# Design review of a minibinder against an LpdD-like protein

The site on this bacterial LpdD-like chaperone-like domain-containing protein posed a problem of mixed chemistry. Its helices set acidic and basic side chains among proline, methionine and leucines, while the neighboring strands and loops offered hydroxyls and backbone groups. A binder had to cover nonpolar surface without stranding the polar groups around it.

Target sequence: MQTPPINPETKTIVVKNGEGRYQITLTATLTGNGIIAQLLGGEKPHVGGVVLSVPRPSLTGEGISCDTWILPVPGHKDVEAARPVAEMICRVTQQTTVVAAGIHINQAENWELEIILNNCLAAAREMIDRSHCPKNH

Starting minibinder, 83 residues: NSEKSFEEMKKILKKLADEAIDEYLANGGTDRSADAMERLAIKIFKELGLKIKSKDERELFDYAVDSLQAAIALRFLLSNNSQ

All structures and binding effects here came from computation rather than measurement. Each candidate was made from the incumbent, the best design so far, and compared with it. Mutations always refer to the binder.

## Candidate 1: Ala70Ser/Leu77Phe

Given Ala70Ser/Leu77Phe, the candidate was expected to bind far more weakly than the starting design, which remained the incumbent. In binder helix 3, Ser70 put a hydroxyl near target Leu117 and Leu121 and lost alanine's faint contact with target Pro84. Phe77 kept leucine's contacts with target Glu80 and Leu113, adding Ala81 and Ile116. Misplaced polarity or a crowded ring may have outweighed that wider coverage.

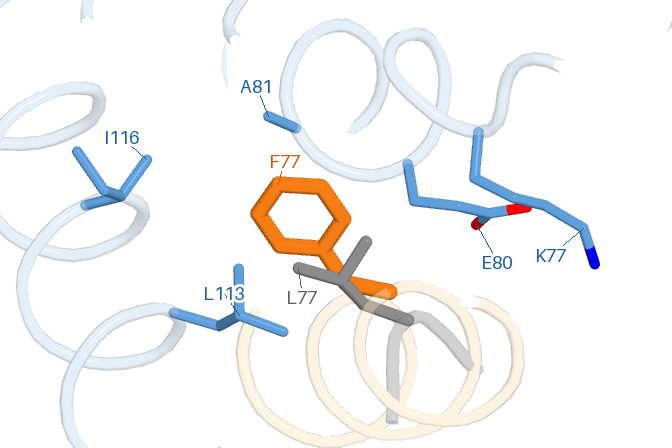
Leu77Phe, old side chain gray and new orange, with target Glu80, Ala81, Leu113 and Ile116 in blue. Throughout, dashed lines are the polar contacts of just the one model drawn; the text goes by what most predictions agree on, which may be fewer bonds.

## Candidate 2: Ser33Ala/Asp35Trp/Ala70Gly

Ser33Ala/Asp35Trp/Ala70Gly seemed highly unfavorable to predicted binding and was dropped. In binder helix 2, Asp35 had formed a salt bridge with target Arg56 and hydrogen bonds to target Ser65 and the Leu59 backbone. Binder Ser33, in a loop, and Ala70 had only grazed the target. The candidate could not be placed reliably, so its new contacts were unknown.

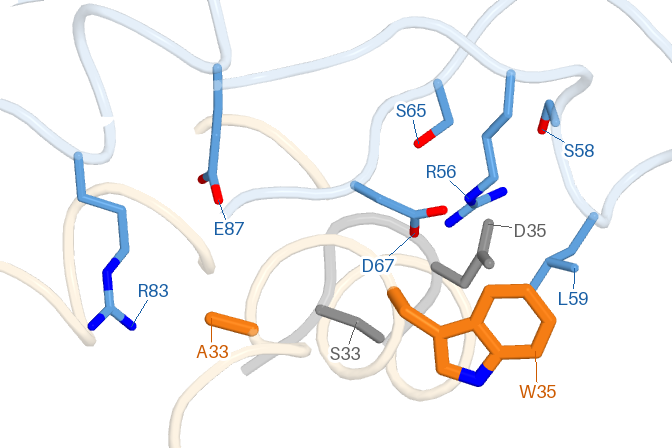
Asp35Trp and Ser33Ala with target Arg56, Leu59, Ser65 and Arg83.

## Candidate 3: Asp35Trp/Gln69Arg

For Asp35Trp/Gln69Arg, computed affinity fell steeply, and the incumbent stood. Trp35 lay against target Arg56 and Leu59 without aspartate's salt bridge or hydrogen bonds. In helix 3, Arg69 replaced glutamine's hydrogen bond to target Glu87 with a salt bridge and reached target Ser65, but approached target Arg91. Lost pairing and new repulsion probably both contributed.

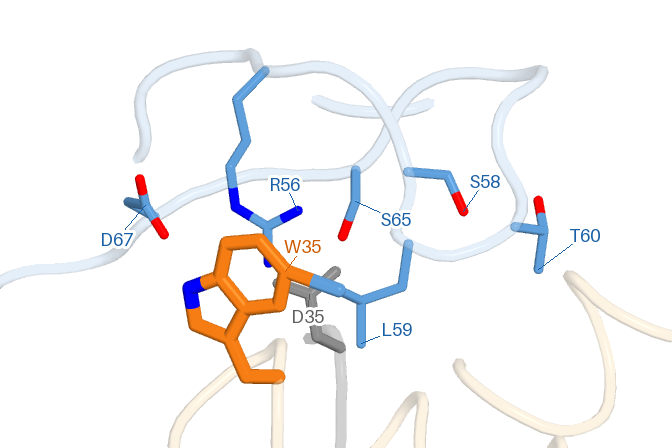
Asp35Trp with target Arg56, Leu59, Thr60 and Ser65.

## Candidate 4: Ala73Ser/Leu78Ile

The predicted affinity conferred by Ala73Ser/Leu78Ile, both in helix 3, exceeded the incumbent's, and the pair was carried forward. Ser73 preserved alanine's contact with target Pro84 and added a hydrogen bond to the target Glu80 backbone. Ile78 stayed against target Asn110 but lost Leu113. A small hydroxyl finding a backbone partner plausibly explained the gain, though neither mutation was tested alone.

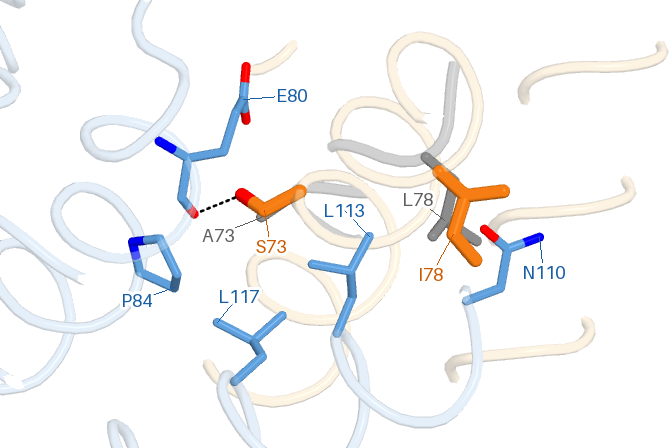
Ala73Ser and Leu78Ile with target Glu80, Pro84, Asn110 and Leu113.

## Candidate 5: Asp35Tyr/Ser73His

Under Asp35Tyr/Ser73His, modelled affinity moved sharply downward, and neither mutation was kept. Tyr35 offered target Arg56 a hydrogen bond in place of a salt bridge and lost target Ser65. His73 still hydrogen-bonded to target Glu80, though no longer to its backbone, and leaned against target Arg83 and Pro84. The rings may have been too bulky to reproduce the shorter residues' geometry.

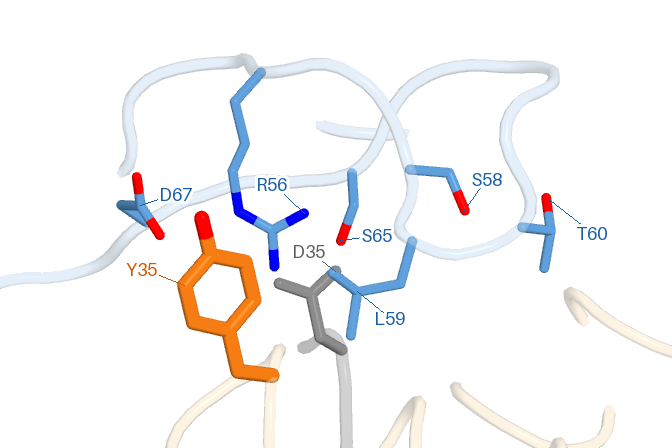
Asp35Tyr with target Arg56, Leu59 and Ser65.

## Candidate 6: Arg32His/Gln69Met

With Arg32His/Gln69Met, binding was expected to fall far short of the incumbent's, so both were discarded. In the binder loop, His32 escaped arginine's like-charge contact with target Arg83 and hydrogen-bonded to it, but forfeited the salt bridge to target Glu80. Met69 touched target Glu87 and Arg91 without glutamine's hydrogen bond to Glu87. Depriving these target acids of partners was the likely cost.

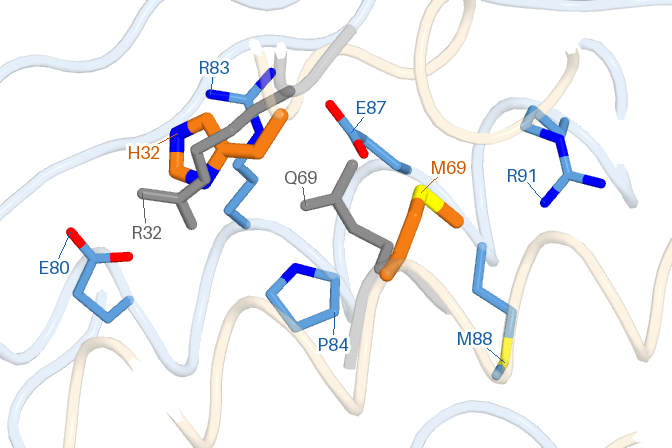
Gln69Met and Arg32His with target Glu80, Arg83, Glu87 and Arg91.

## Candidate 7: Ala34Ser/Phe76Ile/Asn80Glu

Ala34Ser/Phe76Ile/Asn80Glu appeared favorable to computed binding and became the incumbent. In helix 2, Ser34 turned alanine's glancing contact with target Ser65 into a hydrogen bond. In helix 3, Ile76 still rested on target Glu80, and binder Glu80 on target Lys77. Binder Asp35 and Ser73 also gained hydrogen bonds, so the benefit may have been spread across the interface.

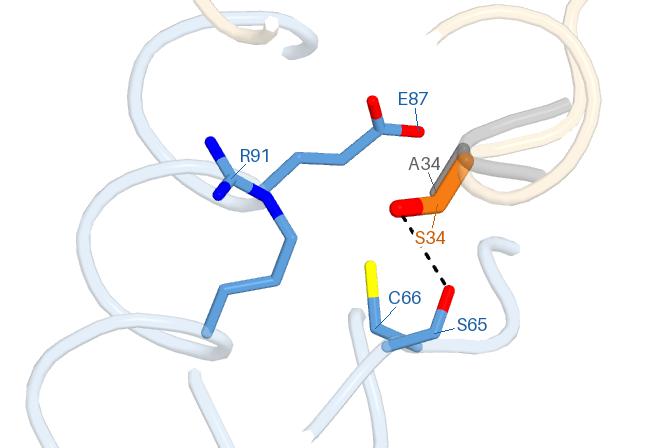
Ala34Ser with target Ser65, Cys66, Glu87 and Arg91.

## Candidate 8: Arg32Met/Glu38Gln

For Arg32Met/Glu38Gln, predicted affinity fell, and the pair was set aside. Met32 kept the backbone hydrogen bond to target Arg83 but lost the salt bridge with target Glu80. In helix 2, Glu38 had hydrogen-bonded to target Ser58, Thr60 and Ser65; Gln38 retained Ser58 and found the target Ile64 backbone. The charged originals probably suited these partners better.

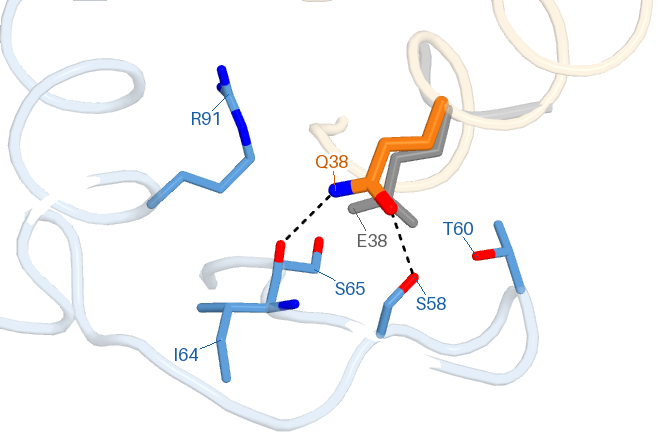
Glu38Gln with target Ser58, Thr60, Ile64 and Ser65.

## Candidate 9: Asp66Val/Ser82Asn

The modelled affinity conferred by Asp66Val/Ser82Asn surpassed the incumbent's, and both helix 3 mutations were adopted. Val66 stayed against target Met88 and gave up aspartate's salt bridge to target Arg91, which now paired with binder Glu38. Asn82 brushed target Asn110, where serine had made no steady contact. A nonpolar neighbor may have suited the methionine, with the arginine's charge satisfied elsewhere.

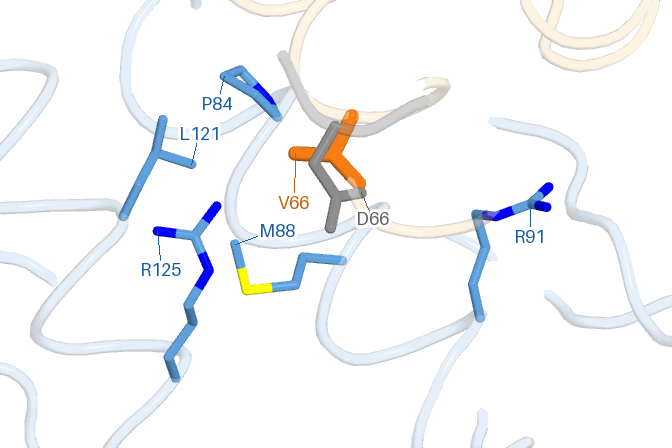
Asp66Val with target Met88, Arg91, Leu121 and Arg125.

## Candidate 10: Ser73Ala/Ile76Tyr

Under Ser73Ala/Ile76Tyr, computed affinity moved downward, leaving the incumbent in place. Ala73 touched target Pro84 but could not make serine's hydrogen bonds to target Glu80. Tyr76 covered that same glutamate, as isoleucine had. The result agreed with candidate 4 in suggesting a useful hydroxyl at position 73, although the ring could also have contributed.

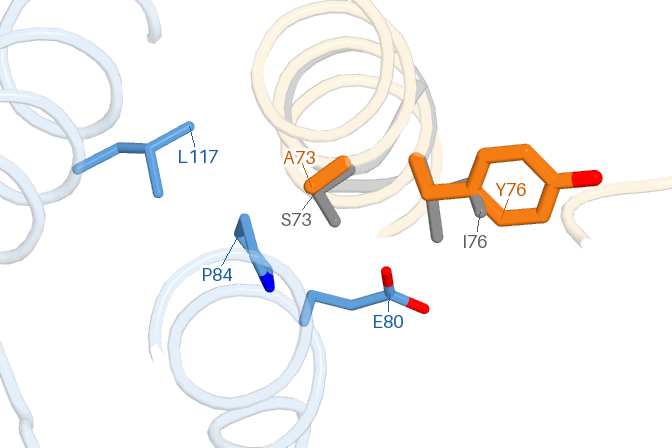
Ser73Ala and Ile76Tyr with target Glu80, Pro84 and Leu117.

## Candidate 11: Asp35Glu/Leu74Lys

Given Asp35Glu/Leu74Lys, the candidate was expected to bind about as well as the incumbent, which was retained. Glu35 preserved the salt bridge with target Arg56 and contact with Leu59, also reaching target Thr60. In helix 3, Lys74 traded leucine's contact with target Leu113 for a salt bridge to target Glu114. Either both were tolerated or their effects cancelled.

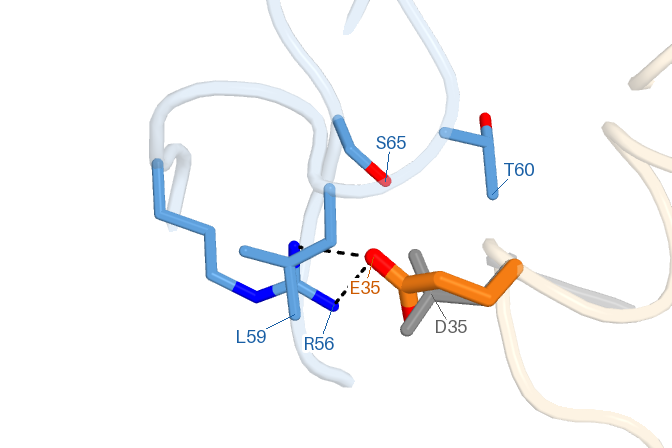
Asp35Glu with target Arg56, Leu59, Thr60 and Ser65.

## Candidate 12: Val66Leu/Ala70His

Val66Leu/Ala70His seemed unfavorable to modelled binding and was not kept. Leu66 reached target Arg91 as well as Met88. His70 left target Pro84 for Leu117 and Leu121 and hydrogen-bonded to target Asn118. These added contacts did not explain the decline, but binder Glu38 and Gln69 lost some packing, hinting that extra bulk disturbed the fit.

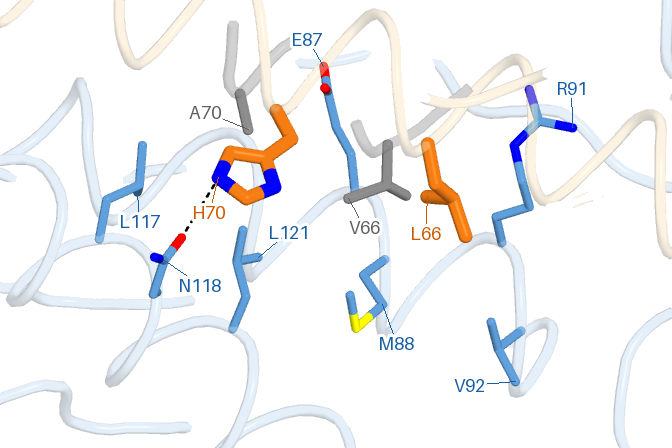
Val66Leu and Ala70His with target Met88, Arg91, Leu117, Asn118 and Leu121.

## Candidate 13: Glu38Arg/Leu74Ala/Ile76Glu

For Glu38Arg/Leu74Ala/Ile76Glu, predicted affinity dropped far below that of the incumbent, which stayed. Arg38 still hydrogen-bonded to target Ser58 and Thr60 but lost the salt bridge to target Arg91. Ala74 no longer reached target Leu113 or Glu114. Glu76 put an acid beside target Glu80, which lost its bridge to binder Arg32. Mismatched charges probably compounded the poorer packing.

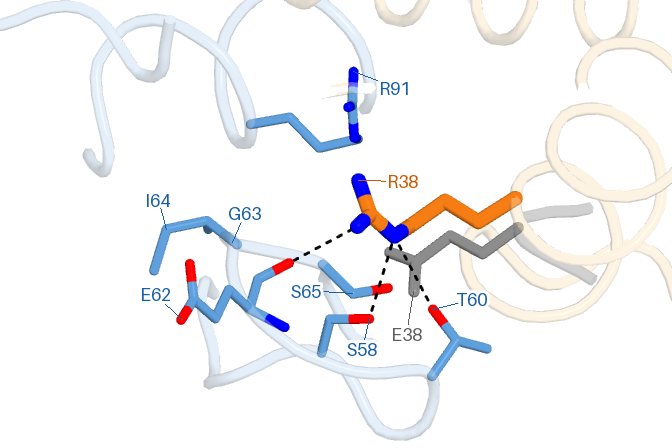
Glu38Arg with target Ser58, Thr60, Glu62 and Arg91.

## Candidate 14: Leu74Lys/Leu77Asn/Asn81Ile

The computed affinity conferred by Leu74Lys/Leu77Asn/Asn81Ile trailed the incumbent's, and the set was dropped. Lys74 again paired with target Glu114, while Asn77 only skimmed target Lys77 and Glu80, where leucine had rested. Late in helix 3, Ile81 lost asparagine's hydrogen bonds to target Asn110 and the Ala108 backbone. Since Lys74 had appeared in a level candidate, the other mutations were likelier causes.

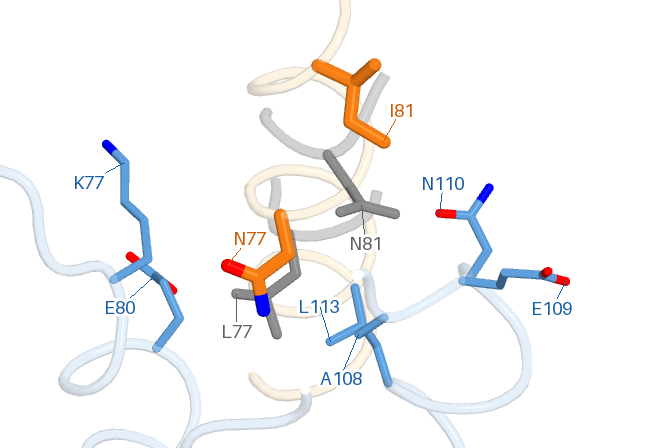
Asn81Ile and Leu77Asn with target Lys77, Glu80, Ala108 and Asn110.

## Candidate 15: Leu77Glu/Glu80Tyr

Under Leu77Glu/Glu80Tyr, predicted affinity moved steeply downward, and the incumbent held. Binder Glu77 gained a salt bridge with target Lys77 but also sat beside target Glu80. Binder Tyr80 made only slight contact with that lysine, against which its predecessor had lain. Repulsion and looser packing apparently outweighed the new ion pair.

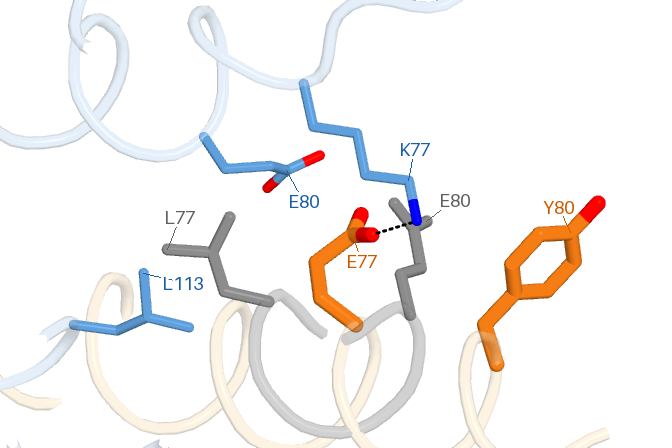
Leu77Glu and Glu80Tyr with target Lys77, Glu80 and Leu113.

## Candidate 16: Asp35Trp/Asn81Tyr

With Asp35Trp/Asn81Tyr, the candidate was expected to bind much more weakly and was discarded. Trp35 lay against target Arg56 and Leu59 without a salt bridge. Binder Glu38 took over that pairing but lost its hydrogen bonds to target Ser58 and Thr60. Tyr81 touched target Ala108 and Leu113 without asparagine's hydrogen bonds. Aromatic contact seemed a poor substitute for polar pairing at these positions.

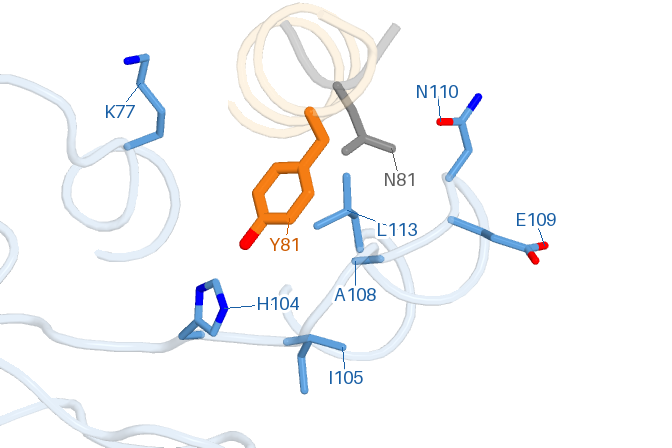
Asn81Tyr with target Ala108, Asn110 and Leu113.

## Candidate 17: Tyr63Asp/Gln69Ser

Tyr63Asp/Gln69Ser appeared strongly unfavorable to computed binding, and neither was retained. In helix 3, Asp63 formed a salt bridge with target Lys135, where tyrosine had lacked a steady partner. Ser69 lost glutamine's contacts with target Arg83, Pro84 and Glu87, merely grazing target Arg91. The binder shifted and its Arg32 lost the bridge to target Glu80, suggesting that a lost anchor or the new attraction had displaced it.

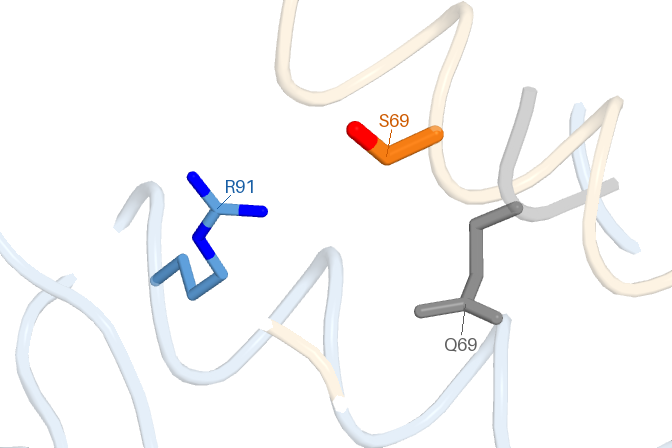
Gln69Ser with target Arg91, the old binder laid onto the new pose.

## Candidate 18: Ile42Val/Glu80Leu

For Ile42Val/Glu80Leu, modelled affinity stayed about level, and the incumbent was kept. In helix 2, Val42 lost isoleucine's marginal contact with target Thr60. Binder Leu80 lay against target Lys77 as glutamate had, suggesting that this contact did not require a negative charge.

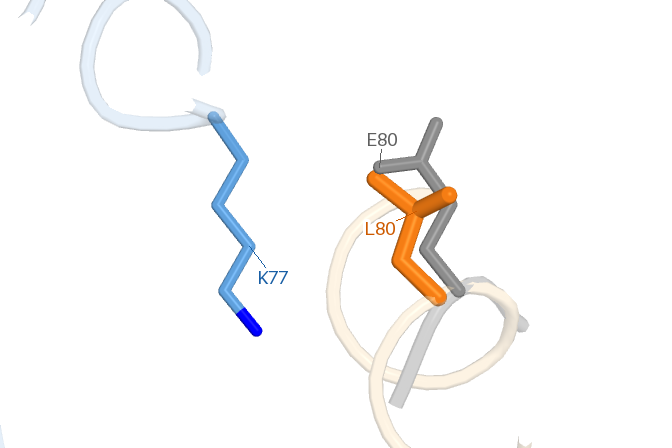
Glu80Leu with target Lys77.

## Candidate 19: Ser34Lys/Asp35Glu

The predicted affinity conferred by Ser34Lys/Asp35Glu trailed the incumbent's by a wide margin, and the pair was rejected. Binder Ser34 had hydrogen-bonded to the target Cys66 backbone, and binder Asp35 had paired with target Arg56. No dependable placement emerged for their replacements. Because Glu35 had seemed tolerable in candidate 11, suspicion fell on the long, positive lysine near target Arg91.

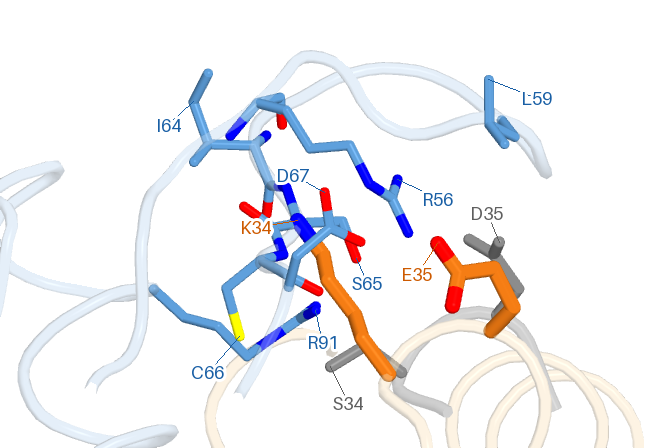
Ser34Lys and Asp35Glu, laid onto the earlier design's pose, with target Arg56, Ser65, Cys66 and Arg91.

## The final design

Candidate 9 was the best overall and was predicted to bind far better than the start, with a confidently modelled interface. It carried Ala34Ser/Asp66Val/Ala73Ser/Phe76Ile/Leu78Ile/Asn80Glu/Ser82Asn.

Final sequence: NSEKSFEEMKKILKKLADEAIDEYLANGGTDRSSDAMERLAIKIFKELGLKIKSKDERELFDYAVVSLQAAISLRILISENNQ

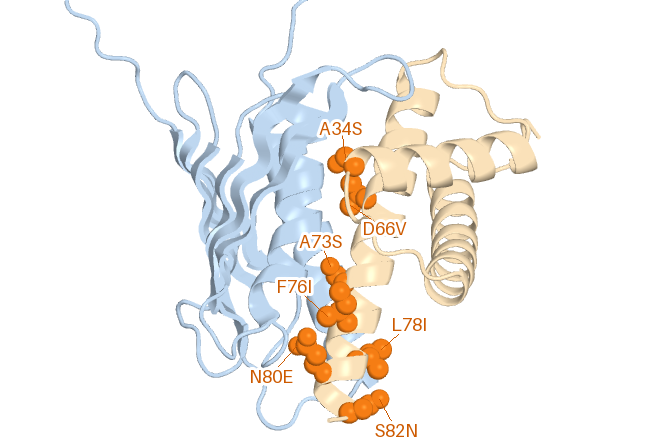
The final complex, with the target pale blue, the binder pale orange and side chains that differ from the start as orange spheres.

## What this target wants from a binder

Every candidate combined mutations, so preferences at single positions remained inferences. In and just before binder helix 2, the predictions favored specific polar partners: Arg32 for target Glu80, a small serine at 34 for the target strand around Cys66, an acid at 35 for target Arg56, and Glu38 for target Ser58, Thr60, Ser65 and Arg91.

Along helix 3, they favored hydrogen bonds from binder Gln69 to target Glu87, Ser73 to target Glu80, and Asn81 to target Ala108 and Asn110. Between these, the preferred binder residues were aliphatic: Val66 against target Met88, Ala70 against target Pro84, Ile76 and Leu77 over target Glu80, and Ile78 against target Asn110. Binder Arg58 and Asp62 formed salt bridges with target Glu62 and Arg91 respectively but were never varied, while binder positions 42, 74 and 80 appeared to allow some latitude.

The predictions disfavored candidates with aromatic rings at binder position 35, lysine at 34, arginine at 38, acids at 76 or 77, or any tested replacement of Arg32, Gln69, Ala70 or Asn81. They generally favored keeping the existing polar pairs and adding small, well-matched side chains over adding bulk or placing a charge beside a like charge.